A binder for this site on a VHS domain-containing protein had to cover a surface rich in carboxylates, spread over helices and an adjoining loop and interspersed with a few hydrophobic side chains. Burying such acids costs them their water, so an interface generally has to supply polar partners while still fitting the greasy patches between them. All structures and effects on binding described here were computational predictions, not measurements.

Target sequence: MEFLMGNPFSTPVGQRIERATSSSLPSEDWEVNMEICDIINSSEEGPKDSLRAIKKRIVGNKNFKEVMLTLTVLETCVKNCGYRFHILVTTRDFIEGVLVRSIIPRNNPPQILHDRVLGIIQVRRGSRE

Starting antibody Fv: VH: EVQLVESGGGLVQPGGSLRLSCAASEFTKGIYYMSWVRQAPGKGLEWVSVIYYNGMTSYADSVKGRFTISRDSSKNTLYLQMNSLRAEDTAVYYCARRVISSNKFYWGQGTLVTVSS VL: DIQMTQPPSPLFASVGDRVTITCRASQSVGSNLAWYQQKPGKAPKLLIYKTSSLESGVPSRFSGSGSETEFTLTISSLQPDDFATYYCQQSFSKQRTFGQGTKVEIK

In silico complex, binder last:
């Protein structure tokens, strides 16, 4: 019942993440990526809602362009969002369940995707020290 | 019903400095961003700068390094510090605000900056 | 920078005409295109955002369409209040550039 009411892209930040990661975009949408950061930093549910939408755009997604644009959104948010977002993005559920899972060898990930995901993981490890 | 009022324009010599202010009539609740847009006499609109709710900024290439956008949230005021002014900076300067939650857009009435010797 | 090109001014029209103003981007801006109206001595007024979304209080005779590199503002039946200059603006890139403007004048 509850599962029929939820769509990660129906929230204010989720709607923007869906637009920011459309395969029809020629490159990153700077304006919407900044709006995503603004919503995350200024709303109580923004951090959680954003990561649900990011997860939906990465896990099991065969559309390489959508995944690459989603990593761009994630990198932008890591650089520009505060503590409430950072504690969620560093959880084992997200790091292992979303990021590491996207690059396991049986998924045959392109090298560029593999390197970007590893870079994101390494940045988080360094900033914790 | 939010009103934006620009001030601080005037006549200045090339190489001089001015600080523009934009005061909002009401304290704004919600997520918003603010911009400066200018219009030279007889010419079209030119975007100058933006400051987002989280404090991030962006500038047009023509003003980068010379202009600084900032705000004072305690006074509900936006600023544009303009240094090393040139004749081509002569324009009416508008401030604008977009409130993300309501999609409302507000313009001020503009303040004239004239850069002339 | 993404260049935004509008038709040369002026565009002559009569009350009651269907008026279309085009805007072409030098590269795709997705749907991040706004239209503004400006009358002499006045601040610009937002008409349309995100290509086709009508701003609150704007008459329904105004509409927007297009995508990627080609966009159109349409006034279905020109009114005396609509003689003004119209600007498009992209917000896809950091530069948020405007078109040069198209002035609609009485024929």
């Amino acid at each position: 019942m509850e599962f029929l009411m939820g769509n990660p892209f129906s929230t204010p930040v989720g709607q923007r993440i869906e637009r920011a990661t459309s395969s029809s975009l020629p490159s990153e949408d700077w304006e919407v990526n900044m709006e995503i950061c603004d919503i995350i930093n200024s709303s109580e549910e923004g951090p959680k809602d954003s990561l649900r939408a990011i997860k939906k755009r990465i896990v099991g997604n065969k559309n390489f362009k959508e995944v690459m644009l989603t990593l761009t959104v994630l990198e932008t948010c890591v650089k520009n969002c505060g503590y409430r977002f950072h504690i969620l993005v560093t959880t084992r559920d997200f790091i292992e369940g979303v990021l590491v899972r996207s690059i396991i060898p049986r998924n045959n990930p392109p090298q560029i995707l593999h390197d970007r995901v590893l870079g994101i993981i390494q940045v988080r490890r360094g900033s914790r020290e | 019903e939010v009103q934006l009022v620009e001030s601080g324009g005037g006549l200045v010599q090339p190489g001089g400095s001015l600080r523009l202010s934009c005061a909002a009539s009401e304290f704004t609740k919600g997520i918003y961003y603010m911009s400066w847009v200018r219009q030279a006499p007889g010419k079209g609109l030119e975007w100058v700068s933006v400051i987002y709710y989280n404090g991030m900024t962006s500038y047009a290439d023509s003003v980068k390094g010379r202009f600084t956008i900032s705000r004072d949230s305690s006074k509900n005021t936006l600023y544009l510090q303009m240094n090393s002014l040139r004749a081509e900076d002569t324009a009416v300067y508008y401030c604008a605000r977009r409130v993300i939650s309501s999609n409302k857009f507000y313009w001020g009435q503009g303040t004239l900056v004239t850069v002339s010797s | 920078d993404i260049q935004m090109t509008q038709p040369p001014s002026p565009l002559f029209a009569s009350v009651g005409d269907r008026v279309t103003i085009t805007c072409r981007a030098s590269q795709s801006v997705g749907s991040n295109l706004a239209w503004y109206q400006q009358k002499p001595g006045k601040a610009p007024k937002l008409l349309i955002y995100k290509t086709s979304s009508l701003e609150s209080g704007v008459p329904s005779r105004f509409s927007g369409s297009g995508s990627e590199t080609e966009f159109t503002l349409t006034i279905s039946s020109l009114q005396p209040d609509d003689f003004a200059t119209y600007y498009c603006q992209q917000s896809f890139s950091k530069q948020r550039t405007f078109g040069q403007g198209t002035k609609v004048e009485i024929k």

The prefixes H: and L: mark the binder's heavy and light chains, each numbered sequentially rather than by an antibody scheme; residues without a prefix belong to the target. At the start, the heavy chain lay along the helix bearing Met34 and Asp38, the light chain covered the loop from Pro26 to Asp29, and both reached Glu31. Each design was compared with the template, meaning the best design up to that point.

## Design 1: L:F92Y

L:Phe92, in CDR-L3, rested against Pro26, Ser27, Glu28 and Asp29 and made a main-chain hydrogen bond with Trp30. When the binder was modified through L:F92Y, its predicted affinity fell sharply. No reliable complex emerged, so the contacts could not explain why an added hydroxyl cost so much. The starting Fv remained the template.

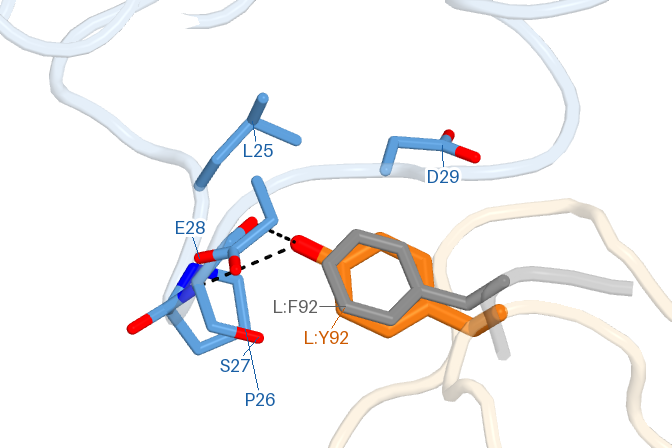
The L:F92Y swap beside target residues Leu25 to Asp29, with the old side chain in gray, the new one in orange and the target's residues in blue. The close-ups each come from a single predicted structure, whose polar contacts are dashed; the discussion ignores those that don't recur across predictions.

## Design 2: H:Y52W/H:Y53Q/H:N54T/L:F92Y

In CDR-H2, H:Tyr52 touched Trp30 and Met34, H:Tyr53 touched Asp38 and Ser42, and H:Asn54 formed a backbone hydrogen bond to Asp38; L:Phe92 lay on the target loop. In terms of predicted binding, replacing all four was an improvement, and this design became the template.

H:Trp52 spread across Glu31, Met34, Glu35 and Asp38. H:Gln53 and H:Thr54 both met Asp38 through packing and backbone hydrogen bonds, and the threonine also reached Cys37. L:Tyr92 kept the Trp30 bond and added hydrogen bonds to the backbone of Ser27 and Glu28. Elsewhere, H:Ile100 gained a backbone bond to Arg16 and L:Asn32 bonded to Glu31, while L:Lys50 lost its salt bridge to that acid. Broader coverage of the helix plausibly helped, but no single swap could be credited. Since L:F92Y had failed alone, its effect evidently depended on the accompanying changes.

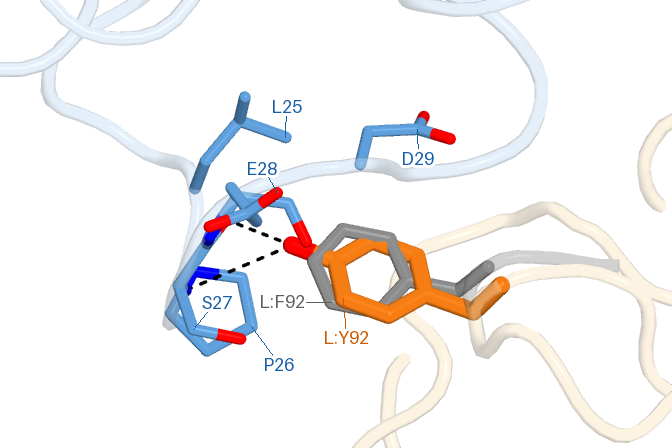
The L:F92Y swap of this design, shown with target residues Leu25 to Asp29.

## Design 3: H:Y33L/H:I100V/L:Y92D/L:S93T

H:Tyr33, in CDR-H1, hydrogen-bonded to Glu31, and H:Ile100, in CDR-H3, packed against Glu35, Asp38 and Ile39. L:Tyr92 covered the loop, and L:Ser93 grazed Trp30. With these four swaps, the binder was predicted to hold the target far less firmly, and the template was kept. The binder could not be placed with confidence. Leucine removed a hydroxyl partner for Glu31, and aspartate brought negative charge toward Glu28 and Asp29; either could have contributed.

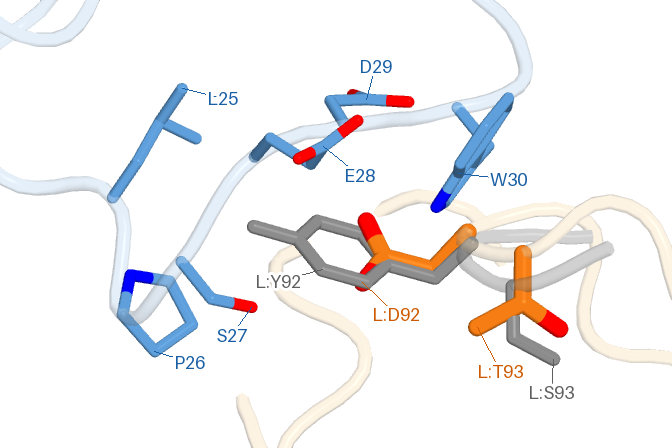
L:Y92D and L:S93T near target residues Leu25 to Trp30, with the variant laid onto the earlier design's pose.

## Design 4: L:N32S

The amide of L:Asn32, in CDR-L1, hydrogen-bonded to both Asp29 and Glu31. Under L:N32S, computed affinity went down, and the swap was dropped. Serine bonded to Asp29 only. L:Ser91 gained packing on Glu31, but the bonds from H:Ile100 to Arg16 and from L:Tyr92 to the Glu28 backbone disappeared. Serine was probably too short to bridge the two acids.

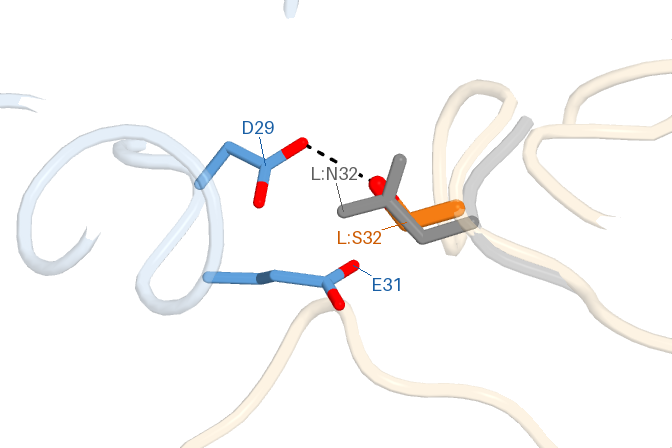
L:N32S with the target's Asp29 and Glu31.

## Design 5: L:K94I

L:Lys94, in CDR-L3, lay against Trp30. Binding was modelled for L:K94I, which hurt it severely, so the template stood. There was no trustworthy arrangement to inspect. Although a hydrophobic residue might seem a natural neighbour for an indole, the branched isoleucine may have fitted this loop less well than a flexible side chain with a polar tip.

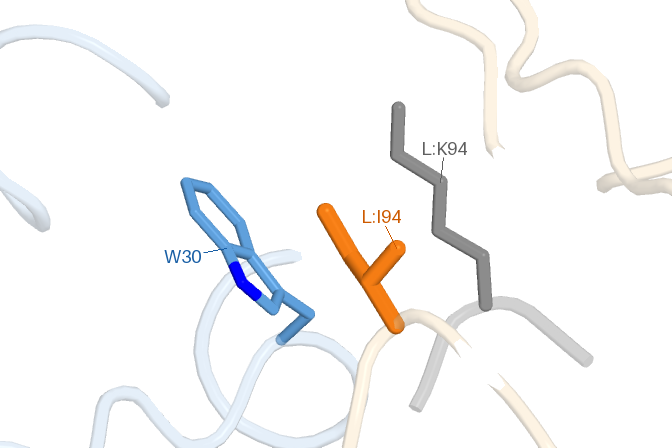
L:K94I next to the target's Trp30.

## Design 6: H:I100K/L:N32Q/L:Y92G/L:S93L

H:Ile100 sat on the helix and bonded to Arg16, L:Asn32 bridged Asp29 and Glu31, L:Tyr92 covered the loop, and L:Ser93 brushed Trp30. The combined change was predicted to hurt binding greatly and was not carried forward. The position of the binder became uncertain. Glycine removed the whole ring from the loop, a likely cost, but its share could not be separated from those of the other swaps.

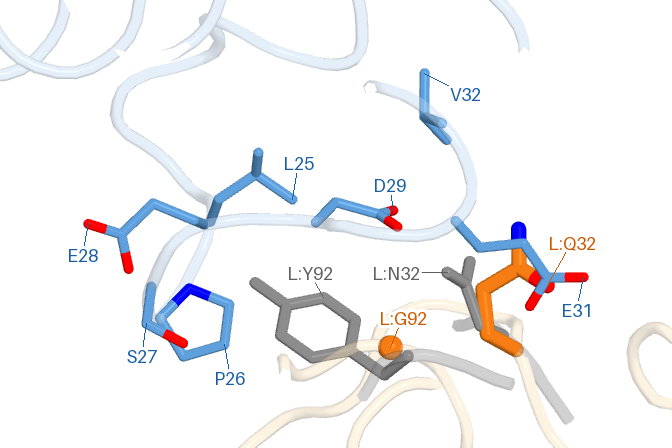
L:Y92G and L:N32Q with target residues Leu25 to Asp29, Glu31 and Val32.

## Design 7: H:W52Y/L:S91H/L:Y92K/L:S93V

H:Trp52 spanned the helix from Glu31 to Asp38, and L:Ser91 hydrogen-bonded to Glu31, while L:Tyr92 and L:Ser93 faced the loop and Trp30. Once all four were swapped, expected affinity fell steeply, leaving the template unchanged. No credible complex was obtained. Histidine may have crowded Glu31, and any attraction between lysine and the acidic loop was apparently not enough to offset the other changes.

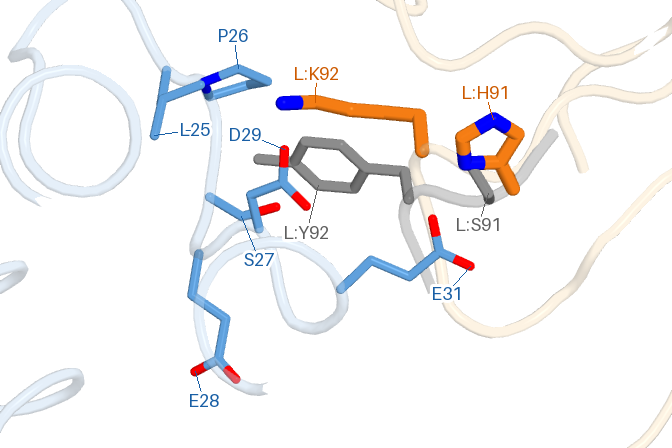
L:Y92K and L:S91H with target residues Leu25 to Asp29 and Glu31.

## Design 8: H:T54K

H:Thr54 packed against Cys37 and Asp38 and made a backbone hydrogen bond to the latter. For predicted binding, H:T54K was a step backward, and threonine was retained. The lysine formed no salt bridge with Asp38 and merely skimmed Asn80. L:Lys50 gained a salt bridge to Glu35, but H:Ile31 came away from Ile39 and Ser42, and H:Trp52 from Glu35. A compact residue seemed to seat CDR-H2 on the helix better than a long cation did.

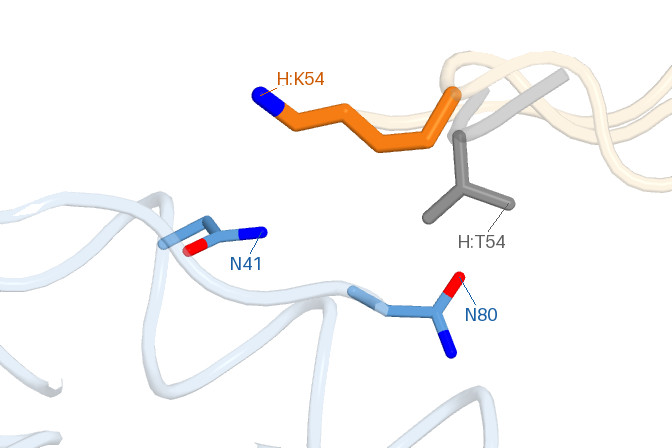
H:T54K with the target's Asn41 and Asn80, the old binder laid onto the new pose.

## Design 9: L:S91L

The hydroxyl of L:Ser91, in CDR-L3, hydrogen-bonded to Glu31. With L:S91L, the modelled binder held the target less firmly, and the swap was discarded. Leucine made only marginal contact with Glu31. H:Arg98 formed a new salt bridge to that acid, but H:Trp52 lost its packing on Glu31 and Glu35, and H:Ile31 left Ser42. A bulky nonpolar group beside the carboxylate probably both removed a partner and disturbed the neighbouring fit.

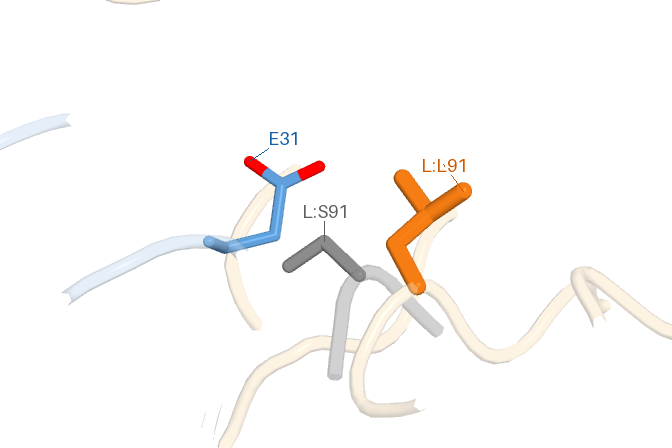
L:S91L beside the target's Glu31.

## Design 10: H:I100M

H:Ile100 lay on Glu35, Asp38 and Ile39, with a backbone hydrogen bond to Arg16. Under H:I100M, predicted affinity declined, so isoleucine stayed. Methionine still touched Glu35 and Asp38 but lost Ile39 and Arg16. H:Trp52 also lost contact with Glu35 and Asp38, and H:Ile31 with Ser42. The result suggested that the branched shape of isoleucine mattered, beyond its hydrophobicity.

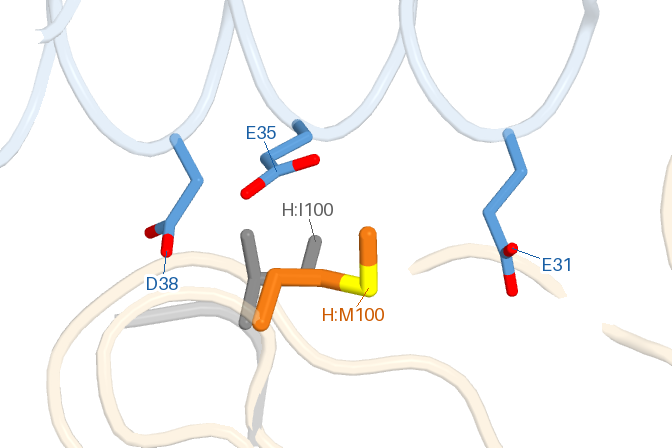
H:I100M with the target's Glu31, Glu35 and Asp38, the old binder laid onto the new pose.

## Design 11: L:Y92T

L:Tyr92 packed against Pro26, Glu28 and Asp29 and hydrogen-bonded to the backbone of Ser27, Glu28 and Trp30. Binding was computed for L:Y92T, which weakened it, and the template was kept. Threonine preserved only the Asp29 contact and the main-chain bond with Trp30, which required no particular side chain. L:Lys50 gained a salt bridge to Glu35, while H:Trp52 and H:Gln53 lost interactions with the helix. Threonine carried a hydroxyl too, but probably lacked the reach and flat surface needed to cover the loop.

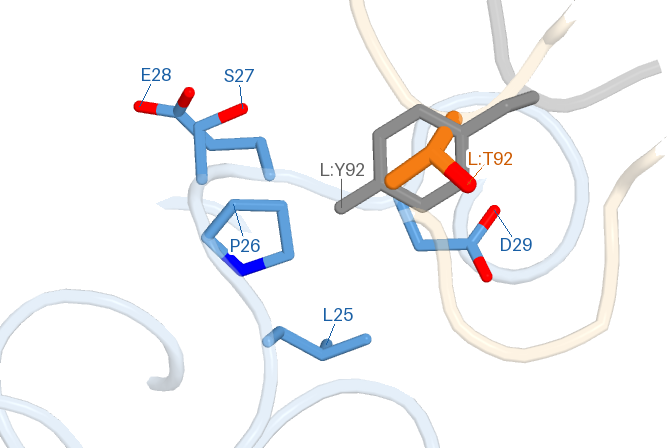
L:Y92T with target residues Leu25 to Asp29.

## Design 12: L:K94E

L:Lys94 touched Trp30 and had no salt bridge to the target. The L:K94E change helped predicted binding and was taken into the template. Glutamate packed against Trp30 as lysine had, while H:Trp52 lost Glu35 and L:Tyr92 lost its bond to the Glu28 backbone. These contacts did not explain the gain. Taken with the isoleucine result, it suggested that the position suited an unbranched, polar-tipped side chain, and that a negative charge was acceptable here despite the acidic site.

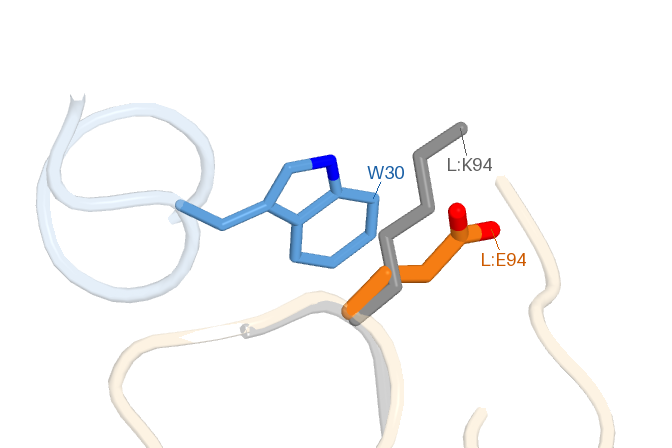
L:K94E against the target's Trp30.

## Design 13: H:M56V

H:Met56, in CDR-H2, rested on Trp30 and Met34 in the template. When the binder was altered through H:M56V, its computed affinity rose, and this design became the template. Valine kept Met34 and touched Asn80, while neither it nor H:Trp52 now packed against Trp30. A smaller, more rigid hydrophobic residue may have fitted beside Met34 with less loss of side-chain freedom, though the contacts alone showed no clear advantage.

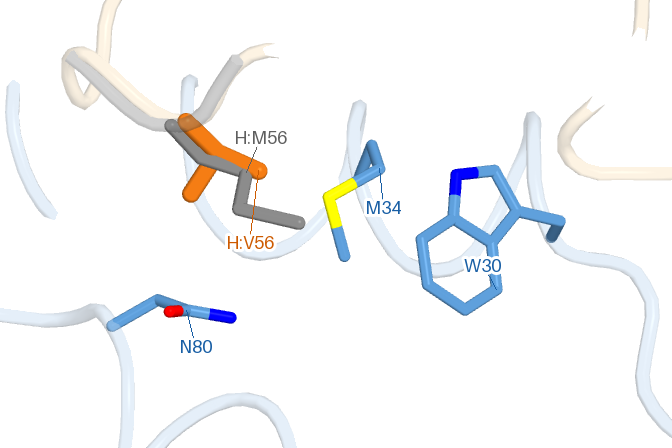
H:M56V with the target's Trp30, Met34 and Asn80.

## Design 14: L:N32S

In the updated template, L:Asn32 still bonded to Asp29 and Glu31. In terms of predicted binding, L:N32S was a large step backward, and asparagine was retained. This time no dependable complex was found. The direction agreed with design 4 and supported a need for the bridging amide, but why the penalty was greater in this background was unclear.

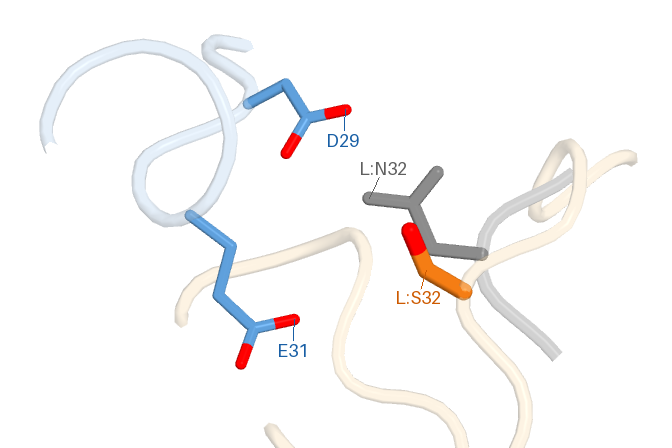
L:N32S in the updated template, with the target's Asp29 and Glu31.

## Design 15: H:I100A/L:S28H/L:Y92L/L:S93P

H:Ile100 contacted the helix and Arg16, and L:Ser28, in CDR-L1, touched Pro26. L:Tyr92 extended from Leu25 to Asp29, and L:Ser93 lightly met Trp30. With these swaps, the binder was expected to hold the target much less firmly, and none was adopted. The binding mode was unresolved. Lost packing at H:100 and L:92, or a proline-induced change in CDR-L3, could each have contributed.

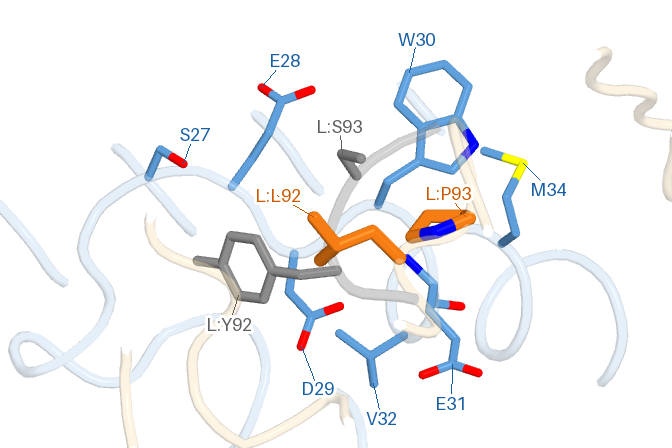
L:Y92L and L:S93P with target residues Ser27 to Val32 and Met34, the variant laid onto the earlier design's pose.

## The resulting binder

The best was design 13, which carried H:Y52W/H:Y53Q/H:N54T/H:M56V/L:F92Y/L:K94E. It was predicted to bind far better than the starting Fv, with a confidently modelled interface.

Final sequence: VH: EVQLVESGGGLVQPGGSLRLSCAASEFTKGIYYMSWVRQAPGKGLEWVSVIWQTGVTSYADSVKGRFTISRDSSKNTLYLQMNSLRAEDTAVYYCARRVISSNKFYWGQGTLVTVSS VL: DIQMTQPPSPLFASVGDRVTITCRASQSVGSNLAWYQQKPGKAPKLLIYKTSSLESGVPSRFSGSGSETEFTLTISSLQPDDFATYYCQQSYSEQRTFGQGTKVEIK

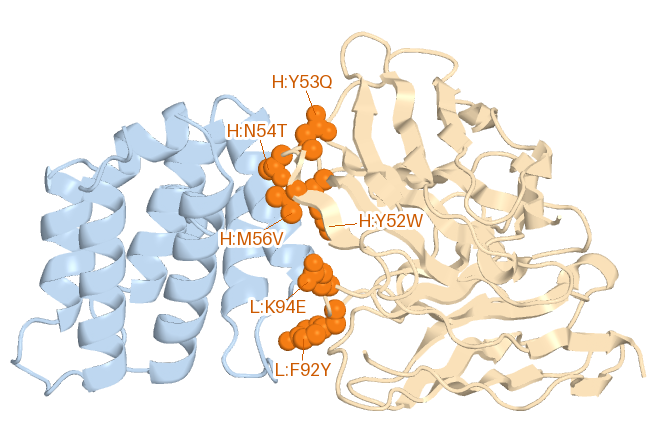
The whole final complex, with the target in pale blue, the binder in pale orange and the side chains that differ from the start as orange spheres.

## What the predictions favored

Around Glu31, the predictions favored polar partners of the right length. H:Tyr33, L:Asn32 and L:Ser91 hydrogen-bonded to it and L:Arg96 supplied a salt bridge, with the asparagine also reaching Asp29. Shortening L:Asn32 or making L:Ser91 bulky and nonpolar was unfavorable.

On the helix, they favored close packing: branched H:Ile100 against Glu35, Asp38 and Ile39, compact H:Thr54 at Cys37, Asp38 and Asn41, and small hydrophobic H:Val56 beside Met34. H:Trp52 and H:Gln53 completed this surface, though their benefit was seen only as part of a group, and H:Ile31 remained on Asp38, Ile39 and Ser42. Longer, flexible replacements at H:54 and H:100 were disfavored.

The loop from Leu25 to Asp29 was best served by an aromatic ring at L:92, with tyrosine succeeding only alongside the CDR-H2 swaps. Beside Trp30, L:94 favored glutamate over lysine, and isoleucine least of all. Positive charge was no general remedy for this acidic site, since every design that introduced a lysine or gained a new salt bridge had weaker predicted binding. The predictions favored preserving the hydrogen bonds to Glu31 and the fit on helix and loop over adding charge at their expense.